Biochemist: An arginine stands out in this site, on a loop near a stretch of leucines and a phenylalanine. The target is sirohydrochlorin chelatase from Neobacillus drentensis, and the minibinder has 64 residues.

Target: VDRGATEITVVPLFLLAAGHIKEDIPQALSSLCERYPTINVKIKDPFGVQGKILDGIAEMVRETVTDLTPKDSVLIVGRGSSDKSIHTAFTAITKGISDRLGIEKAEVCYLAATEPRLKEGLESISVNSAGKIIVIPYLLFSGLLLKEVDHMVKIRQKLGQQIIHTSQLSKHRVIEDIIIERATEGE

Starting binder: MKKTYILIIEGDGEVTAEMFIYVVDEAIKAVNNGKGLKKIGDKKWDLKIRARDELFLVRIIQLN

Co-folded model of the target and the binder:
């Protein structure tokens, strides 16, 4: 890392913050800017649901699963949030992904704070499943939450279930390019 | 001259503005001193920051 930063652009991902966090950030940011007077610090609005991201996810799925069929099922796994608007956001995400993949059986579950949880989601999507189950973690980076998804999927694989999960979103170049493009808008 | 970094921040659990700004501050310190960075590619580093009981993952990308 080369010292001497003059500009830092911050892209917060999966921060489904209530409106009050948006109100609180400007005041907290002023103290940060006073500490670093030679650096222009910009904080972008949290990255929301965008069609380009859903396109990238569909591409990642098709690269992961070579024989995707309409009989397959999709389980979207979100982080979770105490903000109830998460349900609307993930309903849109799930519909957008299922449409792009041509798969009707699609459900959503969460790792924390929001029901249904991962275990219940895996049980639900497995009922009357005719094909493979594709678990899509809506998580940018690898971490403890992605490890939980991997662990639960591997248990079912060892029992003979046709189930697979995709990698974290940041591993796909198209996703990273979209994030970088957003960070550099208005330059 | 202009030296630009992008910080991509993803956190576990619920995030307050104070936690978020703390994470940004710690990431800027890491950009300045190089401590705690894991190089993951050309001009790309990963950094883990704990704020209270929450783990934040930061990807740092140098544009120029």
């Amino acid at each position: 890392v080369d010292r001497g930063a003059t500009e830092i652009t911050v892209v917060p991902l999966f921060l489904l913050a209530a409106g009050h966090i948006k109100e609180d950030i400007p005041q907290a940011l002023s103290s940060l800017c006073e500490r670093y007077p030679t650096i222009n610090v910009k904080i972008k609005d949290p990255f929301g649901v965008q069609g380009k991201i859903l396109d990238g996810i569909a591409e990642m799925v098709r690269e992961t699963v070579t024989d995707l069929t309409p009989k397959d099922s999709v389980l979207i796994v979100g982080r979770g949030s105490s903000d109830k608007s998460i349900h609307t956001a993930f309903t849109a995400i799930t519909k957008g992904i299922s449409d792009r993949l041509g798969i009707e059986k699609a459900e959503v579950c969460y790792l924390a704070a929001t029901e249904p949880r991962l275990k219940e989601g895996l049980e639900s999507i497995s009922v009357n499943s005719a094909g493979k189950i594709i678990v899509i973690p809506y998580l940018l980076f690898s971490g403890l939450l992605l490890k939980e998804v991997d662990h639960m999927v591997k248990i079912r694989q060892k029992l003979g279930q046709q189930i697979i999960h995709t990698s974290q979103l940041s591993k796909h170049r198209v996703i990273e390019d979209i994030i970088i493009e957003r960070a550099t808008e208005g330059e | 001259m202009k030296k630009t970094y992008i910080l991509i921040i993803e956190g576990d659990g619920e995030v307050t503005a104070e936690m978020f700004i703390y994470v940004v501050d710690e990431a800027i310190k890491a950009v300045n001193n190089g401590k705690g960075l894991k190089k993951i590619g050309d001009k790309k580093w990963d950094l883990k920051i704990r704020a209270r009981d929450e783990l934040f993952l930061v990807r740092i990308i140098q544009l120029n």

Structural biologist: Every structure and binding effect here is computed, not measured. The binder's first strand pairs with a target strand, and its helix lies against a target helix. Each design is compared with the reference, the best so far.

Biochemist: Gain, loss or no change from I8F, E14G and V31L?

Structural biologist: A predicted loss. On the binder's first strand, Phe8 trades target Phe141 for Val11, while Gly14 forfeits the loop's hydrogen bonds to target Ser82. Leu31 reaches target Val1, but binder Lys3 loses its backbone pairing with target Thr6. The ring may be too bulky for this strand.

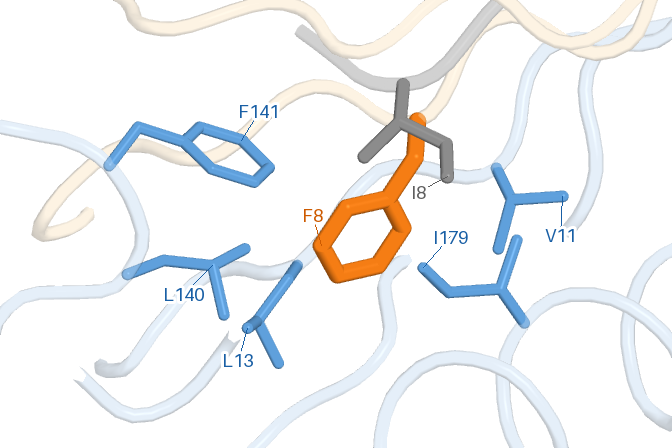
I8F near target Val11, Leu13 and Phe141, with the old side chain gray, the new one orange and target residues blue. Throughout, dashed lines are the polar contacts of just the one model drawn; the text counts only contacts that most of the models share.

Biochemist: Do I9T, I28V and N32V make the association less stable?

Structural biologist: Yes, it is predicted to be less stable. Binder Thr9 keeps the strand pairing but stops packing against target Val10, and the shorter Val28 in the helix no longer reaches target Leu32. Binder position 32 remains marginal. Thinner hydrophobic packing is a likely cause.

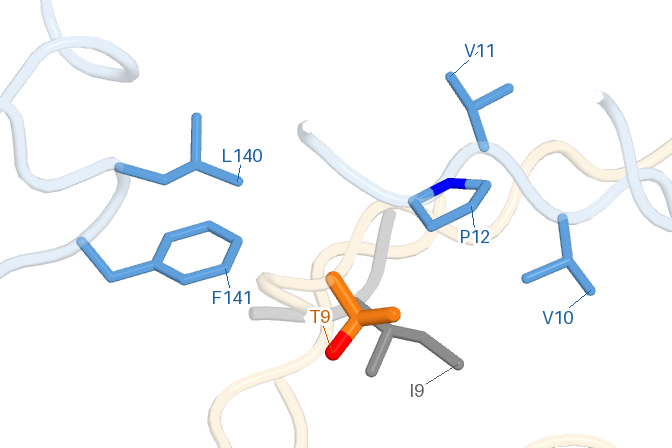
I9T beside target Val10, Val11 and Pro12.

Biochemist: Do Y5F, G11T and E14Q do anything to binding at all?

Structural biologist: Yes, they strengthen it in the prediction, making this the reference. Binder Phe5 still rests on target Val1 and Ala5, without tyrosine's hydrogen bond to Asp2. In the binder loop, Thr11 swaps a backbone bond to target Arg79 for packing on Phe14, and Gln14 loses target Ser82. The new packing may help, but the contacts don't fully explain the gain.

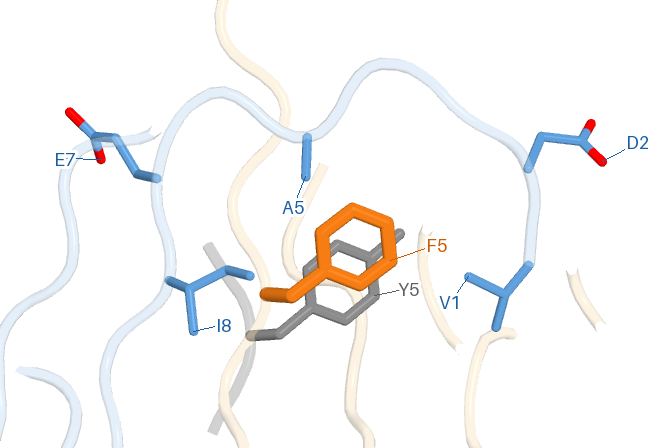
Y5F among target Val1, Asp2 and Ala5.

Biochemist: Categorise D12P, E54L and L57Y: affinity-enhancing, reducing or neutral.

Structural biologist: Affinity-neutral, as modelled, so the reference stays. Binder Pro12 shifts from target Leu139, Leu140 and Phe141 to Arg79 and Ser81. On the binder's fourth strand, Leu54 gives up the salt bridge to target Arg79, while Tyr57 packs against that arginine, perhaps compensating.

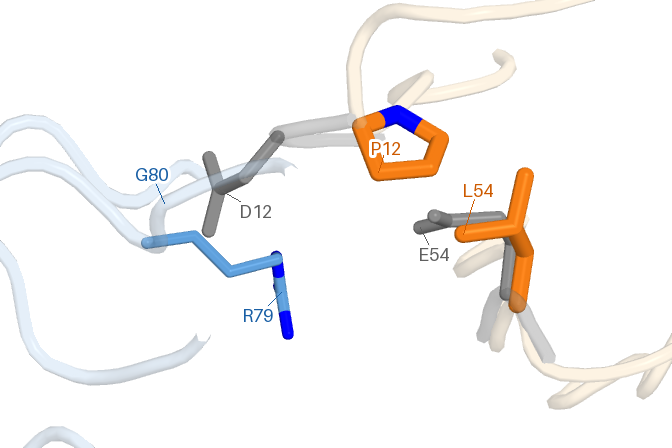
D12P and E54L near target Arg79 and Gly80, with the old binder laid onto the new pose.

Biochemist: Should I expect L7Y, I8Y and T11P to leave binding intact, or change it?

Structural biologist: Expect a change for the worse. Binder Leu7 packs on target Ile8 and Val10 and pairs with Thr9 and Val11; Tyr7 instead pairs with target Leu13, suggesting a slipped strand. Binder Tyr8 moves from target Ile179 to Leu140 and Phe141, and Pro11 loses target Phe14.

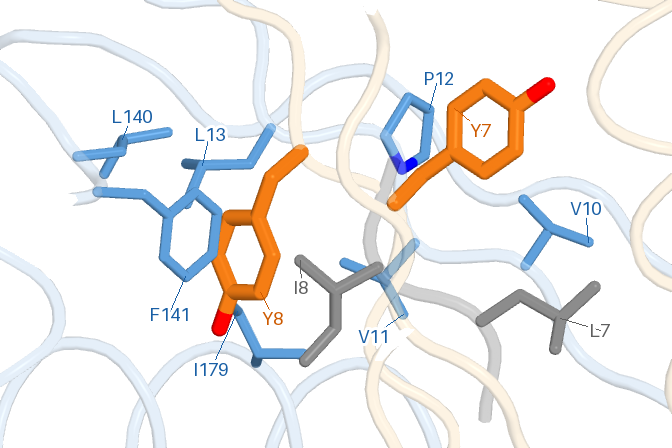
L7Y and I8Y near target Val10, Leu13 and Phe141, with the old binder laid onto the new pose.

Biochemist: Gain, loss or no change from L7I, D25Y and N32F?

Structural biologist: A large predicted loss. Binder Ile7 retains leucine's contacts. In the helix, Tyr25 replaces a salt bridge to target Arg35 with a hydrogen bond, and Phe32 presses against target Ala5, Tyr36 and Ile39. Binder Phe5 and Phe20 lose target Val1 and Val10, respectively, so the added rings may unseat their surroundings.

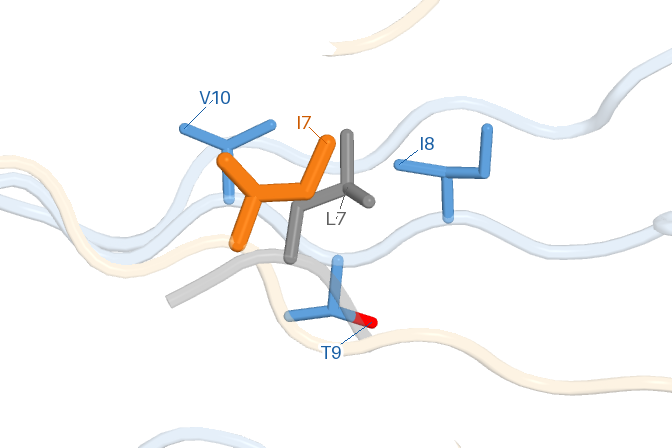
L7I against target Ile8, Thr9 and Val10.

Biochemist: Do F5M, E10S and D12Q make the association less stable?

Structural biologist: No, computed stability is about the same, and the reference stands. Binder Met5 covers target Val1 and Ala5 much as phenylalanine does. Small Ser10 releases target Leu140 and Phe141, while Gln12 relocates to bond with the backbone of target Arg79 and Tyr138. These changes may cancel.

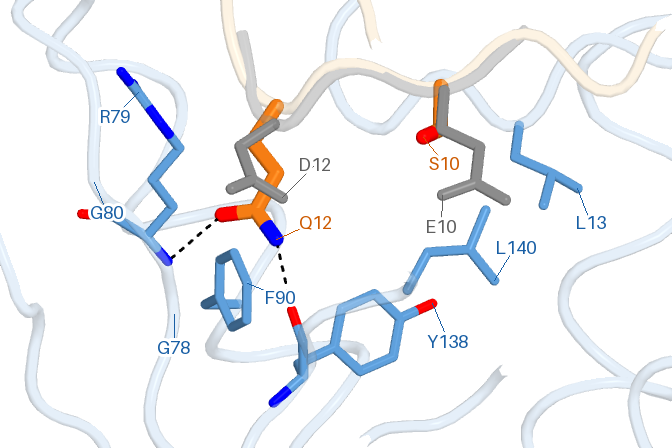
D12Q and E10S near target Leu13, Arg79 and Tyr138, with the old binder laid onto the new pose.

Biochemist: Do I8T, E10R and D12N do anything to binding?

Structural biologist: Yes, predicted binding strengthens, and this becomes the reference. Binder Thr8 keeps target Ile179, which Arg10's long chain now also reaches, leaving Leu13 and Phe141. Binder Asn12, whose amide can donate hydrogen bonds, adds one to target Phe141's backbone. Binder Val15 also pairs with target Leu16 and Ala18, suggesting a better seated loop, though no single substitution can take credit.

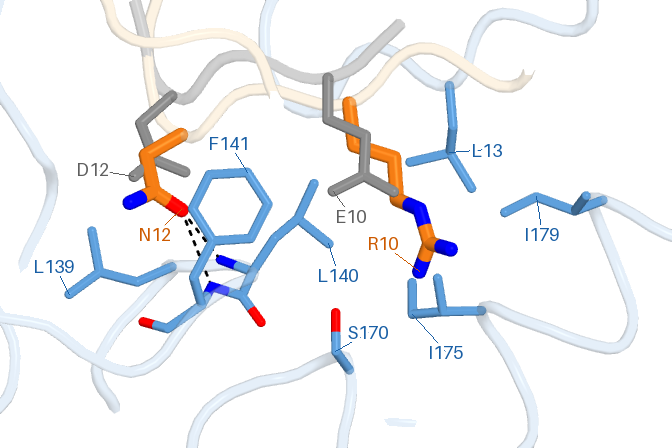
D12N and E10R beside target Leu140, Phe141 and Ile179.

Biochemist: How would you categorise F5P, L7K and V24T?

Structural biologist: Strongly affinity-reducing by prediction, with no reliable bound arrangement to inspect. Proline lacks the backbone NH needed for strand pairing, lysine brings charge where binder Leu7 meets target Ile8 and Val10, and threonine adds polarity where binder Val24 meets target Val10 and Leu32. Any could contribute.

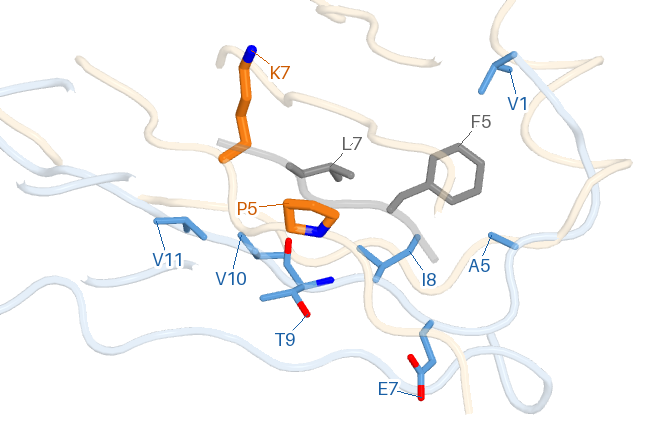
F5P and L7K near target Glu7, Ile8 and Val10, with the variant laid onto the earlier design's pose.

Biochemist: Should I expect T4S, I9L and N12D to leave binding intact?

Structural biologist: Intact, according to the prediction, so the reference is unchanged. Binder Ser4 still hydrogen-bonds to target Glu7, and Leu9 preserves the hydrophobic contact with target Val10. Binder Asp12 exchanges target Phe141 for a salt bridge with Arg79, apparently an even trade.

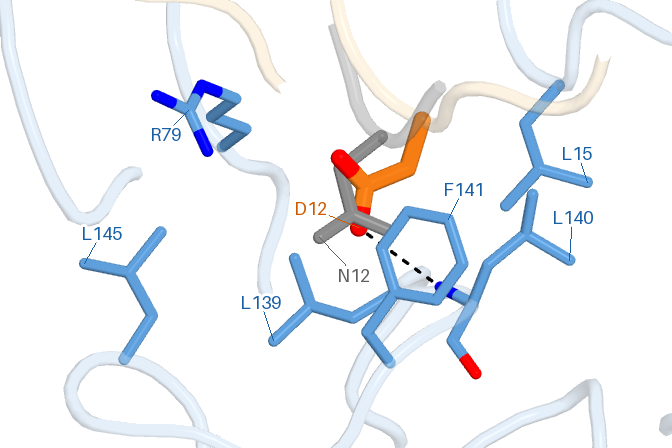
N12D near target Arg79, Leu140 and Phe141.

Biochemist: Gain, loss or no change from N12M, E54K and L55F?

Structural biologist: A large computed loss. Binder Met12 still packs against target Leu139 and Phe141 but loses asparagine's hydrogen bonds, and Phe55 finds no lasting partner. Binder Lys54 breaks the salt bridge with target Arg79. The design with leucine there tolerates that, so charge repulsion or the loop's lost pairing with target Leu16 may matter more.

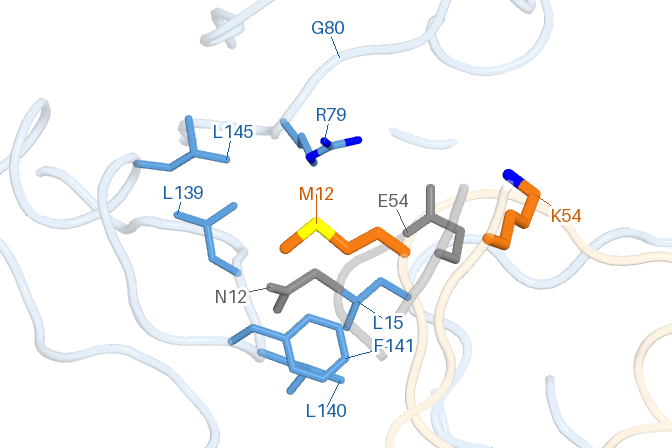
N12M and E54K around target Arg79, Leu139 and Phe141.

Biochemist: Do R10N, T16I and A17N make the association less stable?

Structural biologist: Yes, much less stable in the model. Binder Asn10 falls short of target Ile179, and Ile16 loses target Ala18. At the start of the binder helix, Asn17 bonds to target Asp24 but leaves Ile21. Binder Val15 again loses its pairing with target Leu16, hinting at a dislodged loop.

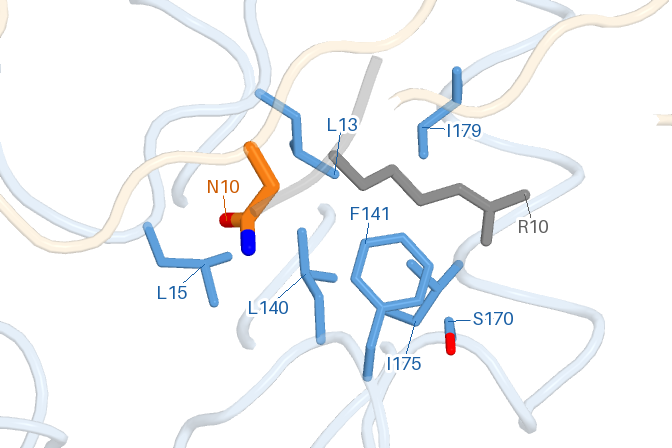
R10N near target Leu140, Phe141 and Ile179.

Biochemist: Do I6V, A17L and Q62R do anything to binding at all?

Structural biologist: Not really; they are predicted to be neutral and aren't kept. Binder position 6 only grazes the target either way, and Leu17 meets target Ile21 and Asp24 just as alanine does. Binder Arg62 turns a hydrogen bond with target Asp2 into a salt bridge, without overall benefit.

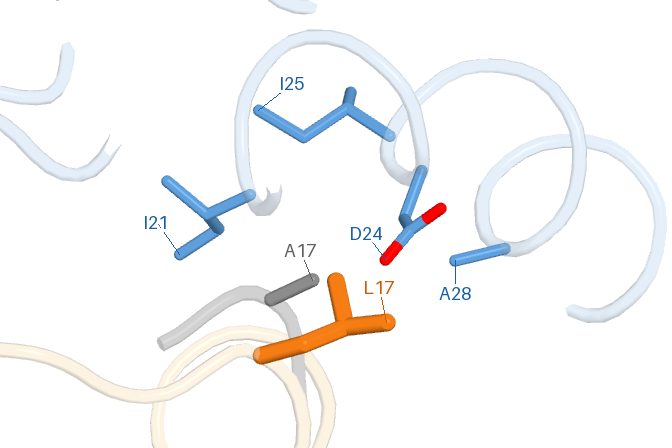
A17L facing target Ile21 and Asp24.

Biochemist: Where do Q14T, I28A and Q62H fall on affinity?

Structural biologist: Strongly affinity-reducing, as computed. Binder Thr14 keeps its bond to target Ser81 but loses Ala18 and Asp83. Binder Ala28 no longer reaches target Ile8, and His62 lets go of target Asp2. Shorter side chains plausibly leave gaps at both the loop and the helix.

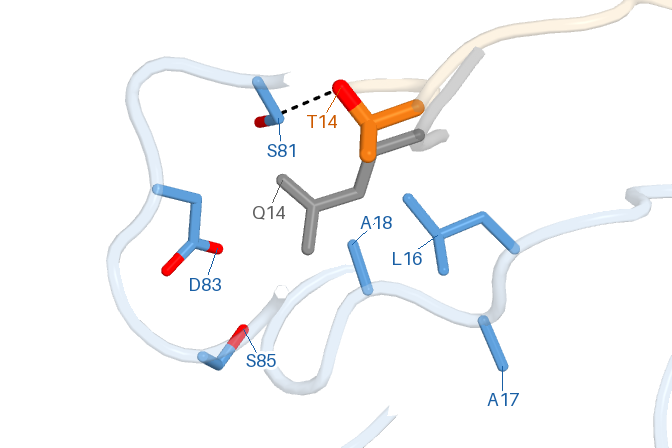
Q14T near target Ala18, Ser81 and Asp83.

Biochemist: Should I expect F5Y, I21L and V24A to leave binding intact, or change it?

Structural biologist: Expect a change for the better, giving a new reference. Binder Tyr5 makes the same contacts as phenylalanine. Binder Leu21 extends from target Ala28 to Ser31 and Leu32, while Ala24 keeps target Leu32 but leaves Val10. Binder Phe20 gains target Ala28, so the helices may fit together more snugly.

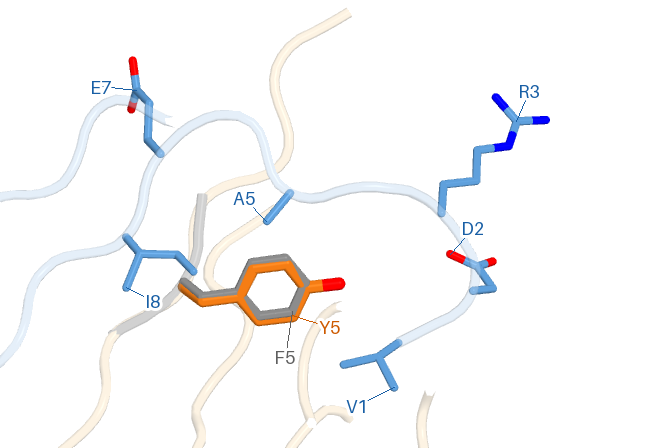
F5Y beside target Val1, Asp2 and Ala5.

Biochemist: Which design is best overall?

Structural biologist: That last one, with a confidently modelled interface and far better predicted binding than the start.

Final binder: MKKTYILTIRTNGQVTAEMFLYVADEAIKAVNNGKGLKKIGDKKWDLKIRARDELFLVRIIQLN

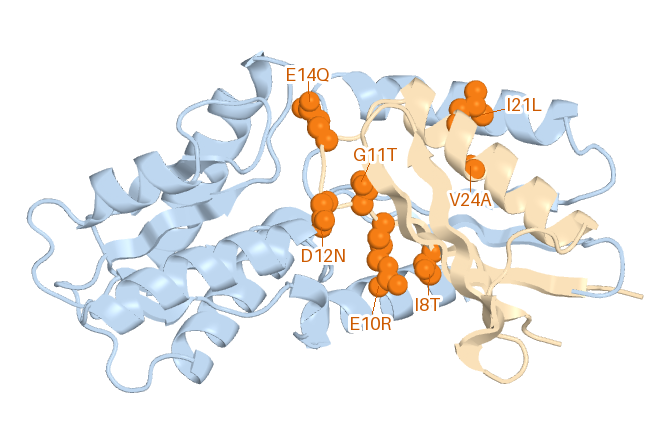
The final complex, target pale blue and binder pale orange, with side chains that differ from the start as orange spheres.

Biochemist: What does this target want from a binder?

Structural biologist: The predictions favor an unbroken strand paired along target Thr6 to Leu13, with an aromatic or methionine at binder position 5, leucine at 7, compact threonine at 8, and isoleucine or leucine at 9. In and beside the binder loop, they favor Arg10 reaching target Ile179, Asn12 or Asp12 bonding to target Leu140's backbone, and Gln14 near target Ser81. On the binder helix, Phe20, Leu21, small Ala24 and full-sized Ile28 supply hydrophobic packing, while Asp25 pairs with target Arg35.

They disfavor proline or charge at binder positions 5 and 7, rings at 7, 8, 25 and 32, a shortened side chain at 28, and lysine at 54 facing target Arg79. Because the substitutions come in groups, each preference remains an inference.